The target was a 2Fe-2S ferredoxin-like protein from Glaciecola sp.

Target sequence: MSETKQTRSISIANGPSFLSRPDNTLLADLEAQGIPIEYHCREGYCGACRCKLISGEVDYTVDPLAFIDDDEILPCCTVALTDVVLEI

Starting binder sequence: PPVRARARLLPDGTILIGIAFRRHNYGIKILPDSVIVDADSPEASLRDYRIMEEIGERMIGAESNRRIRRRARELVRELINNPLDLEIIQ

Modelled complex:
């Protein structure tokens, strides 16, 4: 497995933890692990995938159009910059 | 009720609009001859959803960022009947 991007721990509050994969968004990693998460557009404009970022930092692959709270992120268009803890 | 909106014109001519209204976020994708609306929850009201569809339908054929910004503000004010300020980007 290539390490061109650093692998991060993705933890679900009161749930499982797993490792990120290179080039995956958080949504792709969540889907690969079978974590149920709502989504519709997958492009950051509807907000259906929003969840809380309990700890850690993310970066956006596109500037989102959806309006979300300061403690929320859009897994469909984010990647982990650090280990993260999500509440879904 | 307050409403907020952002818009972006994609290189292929597709227009994306994000609208926050009455505790829900709506995404409107405007193609040359059709509109797709996604709400952030299945609990969004049908009435508000249809307003978003109408906004999208009236935006079909918008050709420039300047006119998109102006037109979106006009439509949101007209169809939502809300005098609040709008945030339009792109």
């Amino acid at each position: 497995m290539s390490e061109t991007k650093q692998t991060r721990s993705i933890s679900i509050a009161n749930g499982p933890s797993f490792l990120s994969r290179p080039d995956n968004t958080l949504l792709a990693d969540l889907e690969a692990q079978g974590i149920p998460i709502e989504y519709h557009c997958r492009e950051g404009y509807c907000g259906a995938c929003r969840c809380k970022l309990i700890s850690g930092e993310v970066d956006y692959t596109v500037d989102p159009l959806a309006f979300i709270d300061d403690d929320e992120i859009l897994p469909c268009c984010t990647v982990a910059l650090t280990d993260v803890v999500l509440e879904i | 009720p307050p409403v907020r909106a952002r818009a972006r014109l994609l290189p292929d001519g597709t227009i994306l609009i994000g609208i926050a209204f009455r505790r829900h976020n709506y995404g409107i994708k405007i193609l040359p001859d059709s509109v797709i609306v996604d709400a952030d929850s299945p609990e969004a009201s049908l009435r508000d959803y249809r307003i978003m569809e109408e906004i999208g339908e009236r935006m079909i054929g918008a050709e420039s960022n300047r006119r998109i910004r102006r037109r979106a503000r006009e439509l949101v004010r007209e169809l939502i009947n809300n005098p609040l300020d709008l945030e339009i980007i792109q």

All structures and binding outcomes here were computed from models of the target–binder complex, not measured.

## Design 1

Two binder mutations, I to M at position 17 and A to L at position 20, greatly increased predicted affinity. Both lay in the second strand. M17, like I17, only grazed target Y45 and L65, while L20 kept the contact that A20 had made with target F67. Binder I89 also came to rest against target L65. Leucine plausibly covered more of the F67 ring, although the mutations were not tested separately. This design became the baseline.

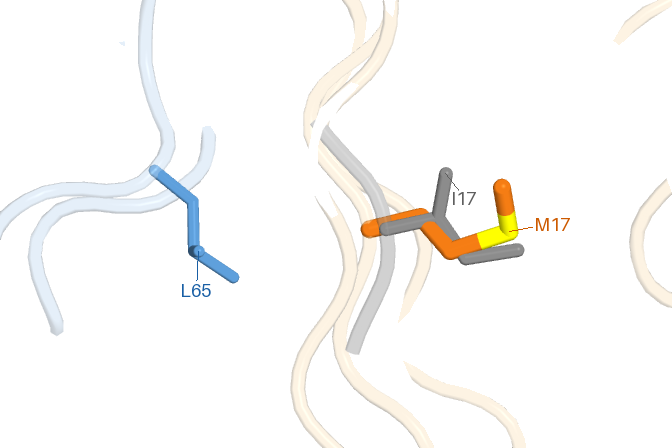
I to M at position 17 near target L65, with the old side chain in gray, the new one in orange and target residues in blue. Only one of the repeated predictions is pictured each time, with dashes for its possible hydrogen bonds; only those that persist from model to model count as bonds in the text.

## Design 2

Changing D to Y at position 38, in the fourth strand, raised computed binding. The aspartate had touched target H40 and C46; the tyrosine kept these contacts and also reached target C41 and Y45. A broad aromatic ring probably suited this loop surface better than a short, charged side chain. Y38 was carried into the baseline.

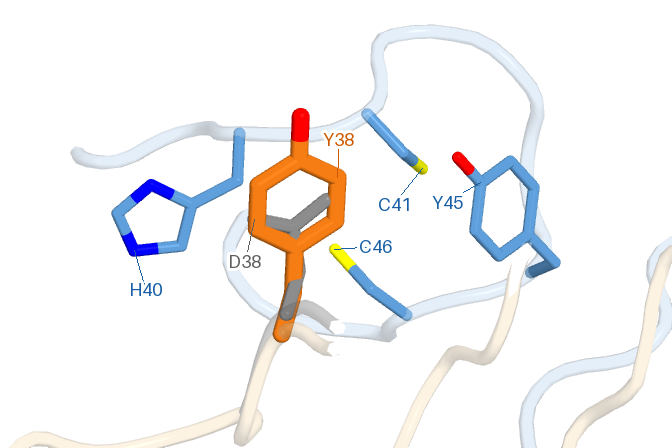
D to Y at position 38, with target H40, C41, Y45 and C46.

## Design 3

With R to L at position 4 and R to E at position 6, predicted affinity was much lower. Both new first-strand residues still touched target F67, and E6 still met target L65, but the hydrogen bond from R6 to the backbone of target A66 disappeared. Glutamate cannot replace arginine as a donor to a backbone carbonyl. Binder I89 also left target D63 and L65. The baseline was kept.

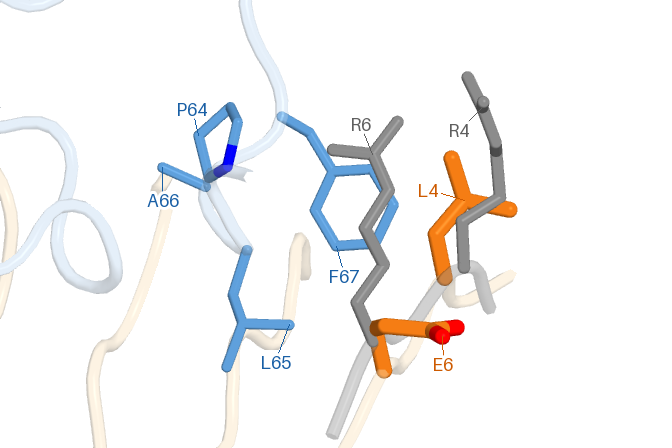
R to L at position 4 and R to E at position 6, with target P64, L65, A66 and F67.

## Design 4

The mutation Y to F at position 26 was predicted to be harmless. This third-strand residue had only marginal contact with target Y45, with or without its hydroxyl group. With no clear gain, the baseline retained Y26.

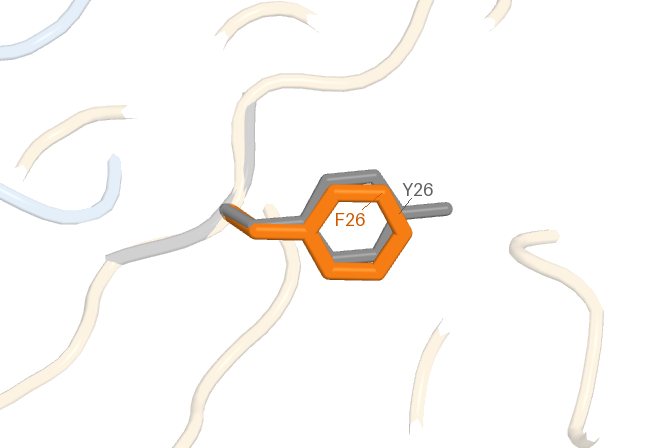
Y to F at position 26, with no target residue close enough to be drawn.

## Design 5

Computed binding fell sharply with R to Q at position 6. Glutamine still lay against target L65 and F67, but it hydrogen-bonded to the backbone of L65 instead of A66, and binder I89 again lost its contacts. Since even a neutral hydrogen-bond donor was a poor substitute, the reach or positive charge of arginine appeared to matter. Losing R6 could also account for design 3. The arginine stayed.

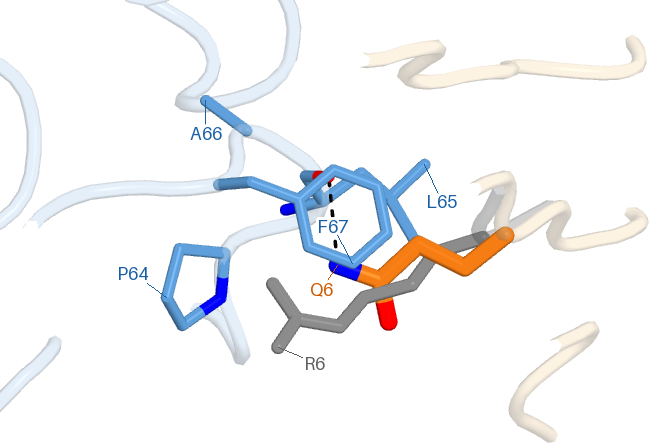
R to Q at position 6, with target P64, L65, A66 and F67.

## Design 6

Combining D to M at position 40 with I to V at position 89 was predicted to be very harmful. D40, in a binder loop, had touched target G47 and formed a salt bridge with target R50. The uncharged methionine lay against target H40, C46 and A48 instead. In the fifth strand, the shorter V89 no longer held contact with target D63 or L65, and binder N25 lost its hydrogen bonds to the backbone of target Y45 and C46. Either mutation could have been responsible, and neither was kept.

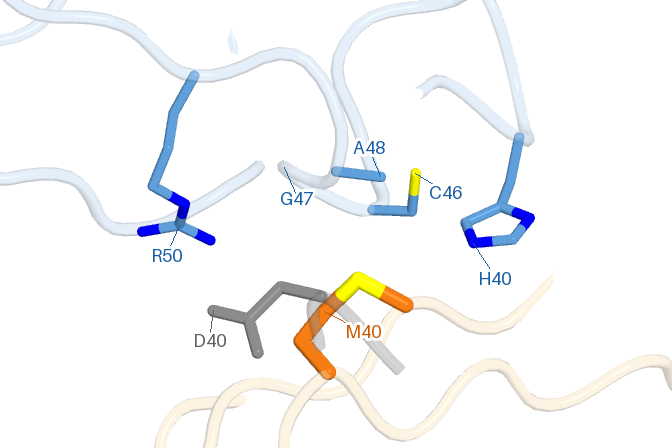
D to M at position 40, with target H40, C46, G47, A48 and R50.

## Design 7

Predicted affinity decreased when Y to F at position 26 was paired with K to L at position 29. F26 had been neutral alone, which pointed to its third-strand neighbor. Leucine preserved the contact of K29 with target Y45 but could not form its salt bridge with target E43, the likely source of the loss. The baseline was unchanged.

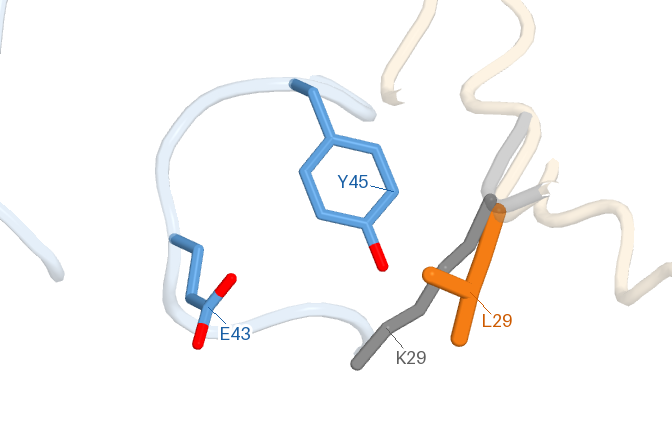
K to L at position 29, with target E43 and Y45.

## Design 8

The mutations A to P at position 5 and M to Q at position 17 sent computed binding far down. P5 lost the faint contact of A5 with target F67, Q17 remained marginal to target Y45 and L65, and binder I89 disengaged. These changes did not fully explain so large a drop. Proline lacks a backbone NH and may have disturbed the first strand, or the polar glutamine may have unsettled the fold. Both were discarded.

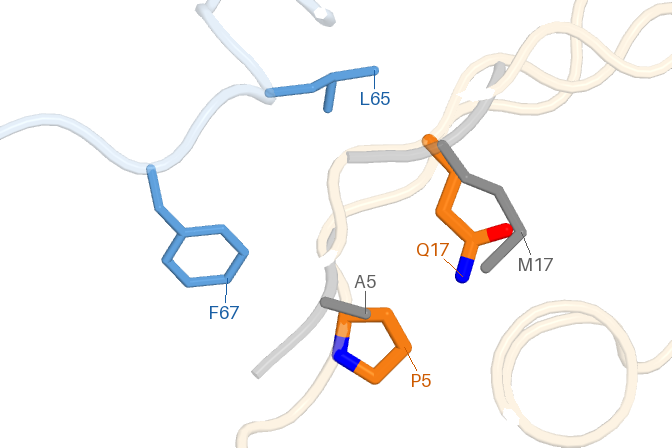
A to P at position 5 and M to Q at position 17, with target L65 and F67.

## Design 9

Introducing G to M at position 27 and Y to S at position 38 lowered predicted affinity greatly. M27, in the third strand, pressed against target Y45 and C46, which glycine had hardly reached. The small S38, however, kept none of the tyrosine's contacts, and binder N25 lost its bonds to the backbone of target Y45 and C46. Removing the ring, crowding the loop with methionine, or both could have caused the decline. The baseline stood.

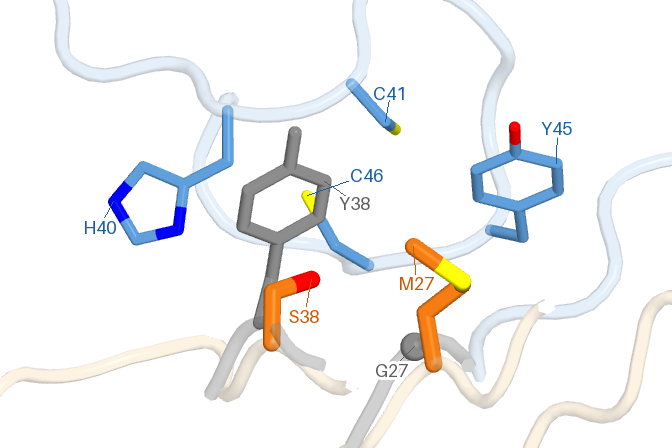
G to M at position 27 and Y to S at position 38, with target H40, C41, Y45 and C46.

## Design 10

With A to L at position 5 and Y to F at position 38, computed binding went down. L5 was as peripheral to target F67 as alanine had been, and F38 touched the same target residues as tyrosine. The contacts therefore gave no explanation; the missing hydroxyl or the added bulk at position 5 may have mattered. Neither mutation was adopted.

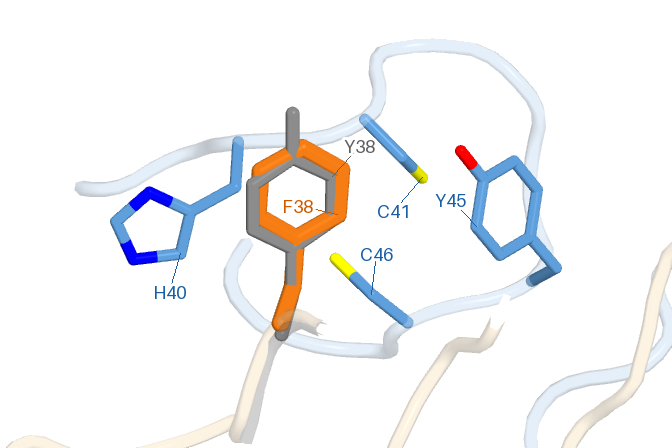
Y to F at position 38, with target H40, C41, Y45 and C46.

## Design 11

Predicted affinity was far lower after I to F at position 28 and D to K at position 40. Residue 28, in the third strand, only brushed target Y45 in either form. K40 put a positive charge beside target R50, replacing a salt bridge with likely repulsion. Binder N25, Y38 and I89 also lost some contacts. Together with design 6, this suggested a need for an acid at position 40, though neither design isolated it. The baseline was retained.

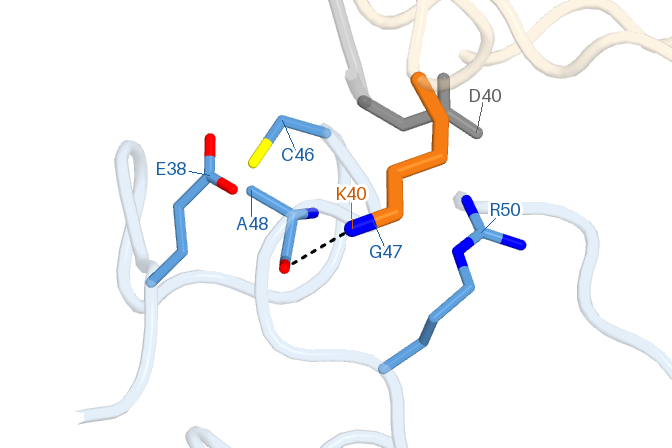
D to K at position 40, with target E38, C46, G47, A48 and R50.

## Design 12

Together, G to A at position 18 and Y to F at position 26 increased predicted affinity. In the second strand, the new methyl group of A18 settled against target L65 and F67, which glycine had only skimmed. Binder R6 also gained a hydrogen bond to the backbone of target L65. F26 remained peripheral and had been neutral alone, so the gain probably came from alanine filling a small hydrophobic gap. Both mutations entered the baseline.

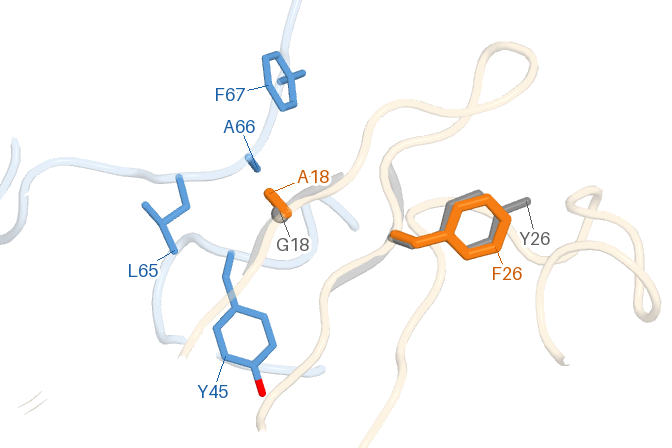
G to A at position 18 and Y to F at position 26, with target Y45, L65, A66 and F67.

## Design 13

Changing A to M at position 18 and N to W at position 25 caused a large decrease in predicted affinity. The binder could no longer be placed reliably on the target, so new contacts could not be assigned. In the baseline, N25 of the third strand touched target A66 and hydrogen-bonded to the backbone of target Y45, C46 and F67. Tryptophan was unlikely to reproduce that arrangement, and methionine added further bulk. Both were set aside.

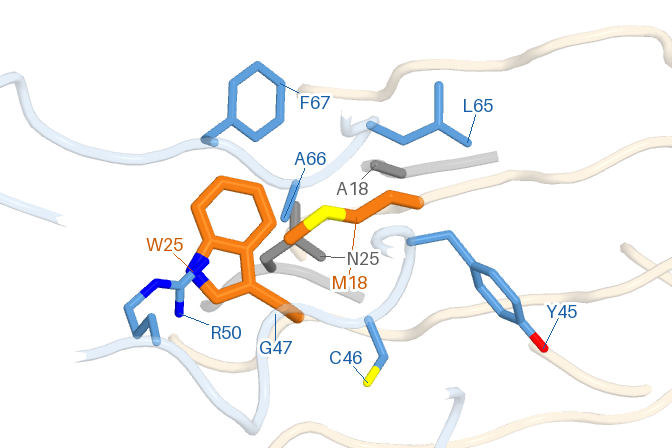
A to M at position 18 and N to W at position 25, with target Y45, C46, G47, R50, L65, A66 and F67.

## Design 14

The pair R to E at position 4 and A to V at position 18 was predicted to be harmful. E4 still touched target F67, and V18 added target A66 to the contacts of alanine. Binder N25, however, lost its bonds to the backbone of target Y45 and C46. The branched valine may have displaced the target surface, although the charge reversal at position 4 could also have contributed. The baseline did not change.

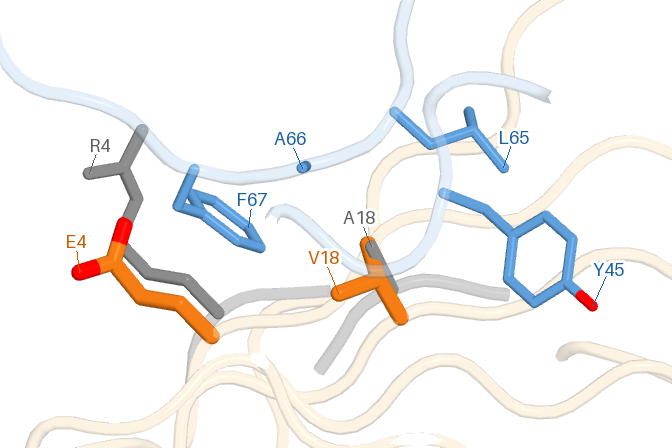
R to E at position 4 and A to V at position 18, with target Y45, L65, A66 and F67.

## Design 15

Computed binding held about level with R to Y at position 4 and I to L at position 89. Tyrosine took over the contact with target F67, while leucine kept target L65 but not D63. Both positions seemed to accept another side chain able to make a nonpolar contact. The baseline kept R4 and I89.

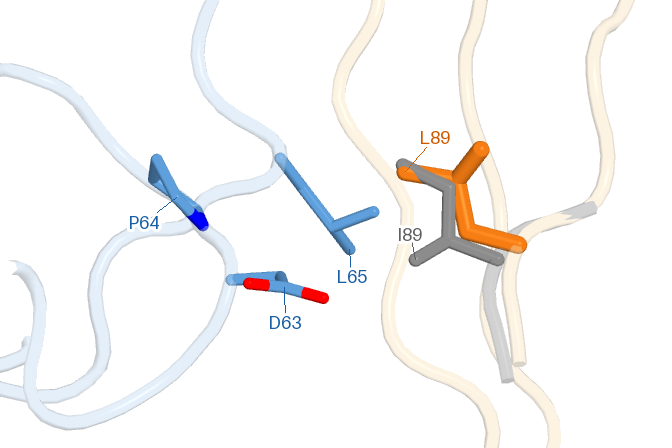
I to L at position 89, with target D63, P64 and L65.

## Design 16

Predicted affinity decreased with N to Q at position 25. Glutamine still touched target A66 and bonded to the backbone of target F67, but the hydrogen bonds to target Y45 and C46 were gone. The same amide group, extended by one methylene, apparently no longer fitted between the two stretches of target backbone. N25 was retained.

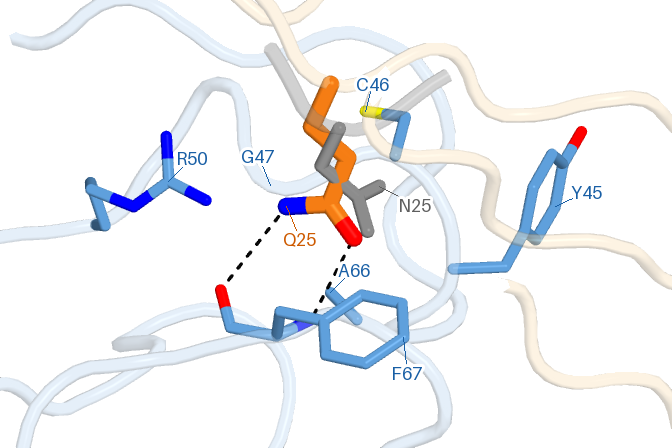
N to Q at position 25, with target Y45, C46, G47, R50, A66 and F67.

## Design 17

Replacing N with Y at position 25 and K with F at position 29 drove computed binding steeply down. As in design 13, an aromatic residue at position 25 coincided with an uncertain binding geometry. The mutations removed both the amide that bonded to the target backbone and the charge that paired with target E43, so their effects could not be separated. Neither was carried forward.

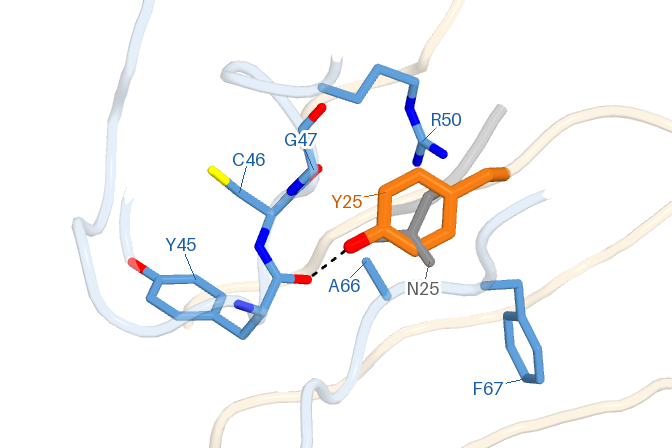
N to Y at position 25, with target Y45, C46, G47, R50, A66 and F67.

## Design 18

The mutation I to L at position 28 left predicted affinity essentially unchanged. Both residues were hydrophobic, equal in size and only fleetingly in contact with target Y45. The baseline kept I28.

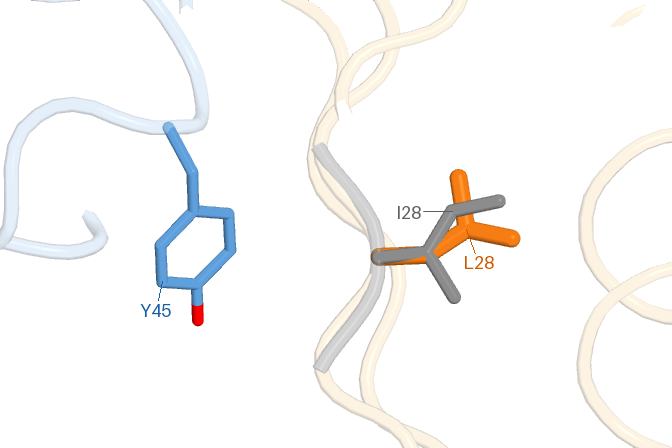
I to L at position 28, with target Y45.

## Design 19

With R to W at position 4 and A to M at position 18, predicted affinity was lower. W4 still met target F67, but M18 touched only target L65. Binder R6 lost F67 and exchanged its bonds to the backbone of target L65 and A66 for a bond to P64. Either larger residue could have shifted it. Because this complex still took a defined shape with M18, W25 was the likelier disruption in design 13. The baseline was kept.

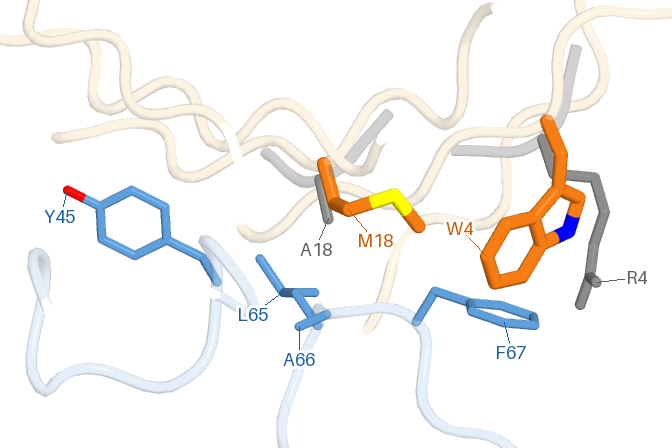
R to W at position 4 and A to M at position 18, with target Y45, L65, A66 and F67.

## What the predictions favored

Design 12 was the best overall, with a confidently modeled interface and much higher predicted affinity than the starting binder. It carried M17, A18, L20, F26 and Y38.

Final binder sequence: PPVRARARLLPDGTILMAILFRRHNFGIKILPDSVIVYADSPEASLRDYRIMEEIGERMIGAESNRRIRRRARELVRELINNPLDLEIIQ

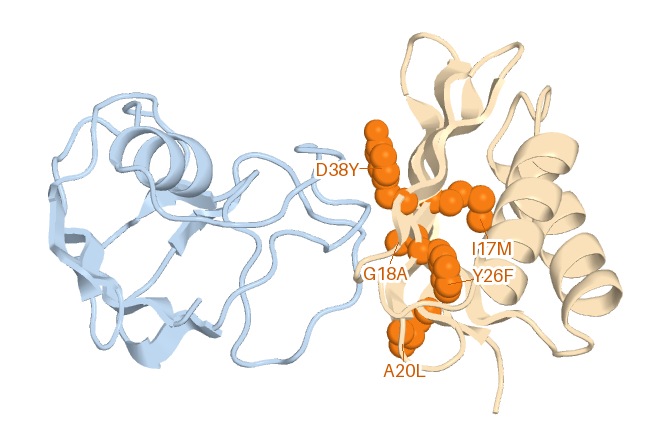
The final complex, with the target in pale blue, the binder in pale orange and side chains that differ from the start as orange spheres.

The binder's strands lay against two loop regions of the target. Around target L65 and F67, the predictions favored nonpolar side chains of matched size: alanine at binder position 18, leucine at 20, and isoleucine or leucine at 89. Across target H40, C41, Y45 and C46, they favored tyrosine at binder position 38. Binder R8, bonded to the backbone of target D63, and L16, against target Y45, also contributed contacts but were never varied.

The polar preferences were specific: arginine at binder position 6 and asparagine at 25 to bond with the target backbone, lysine at 29 opposite target E43, and probably aspartate at 40 opposite target R50. Positions 4, 26 and 28 tolerated some substitutions. The predictions argued against removing either salt bridge, replacing R6 or enlarging residue 25 and, less certainly because these mutations came in pairs, against anything larger than alanine at position 18 or proline in the first strand.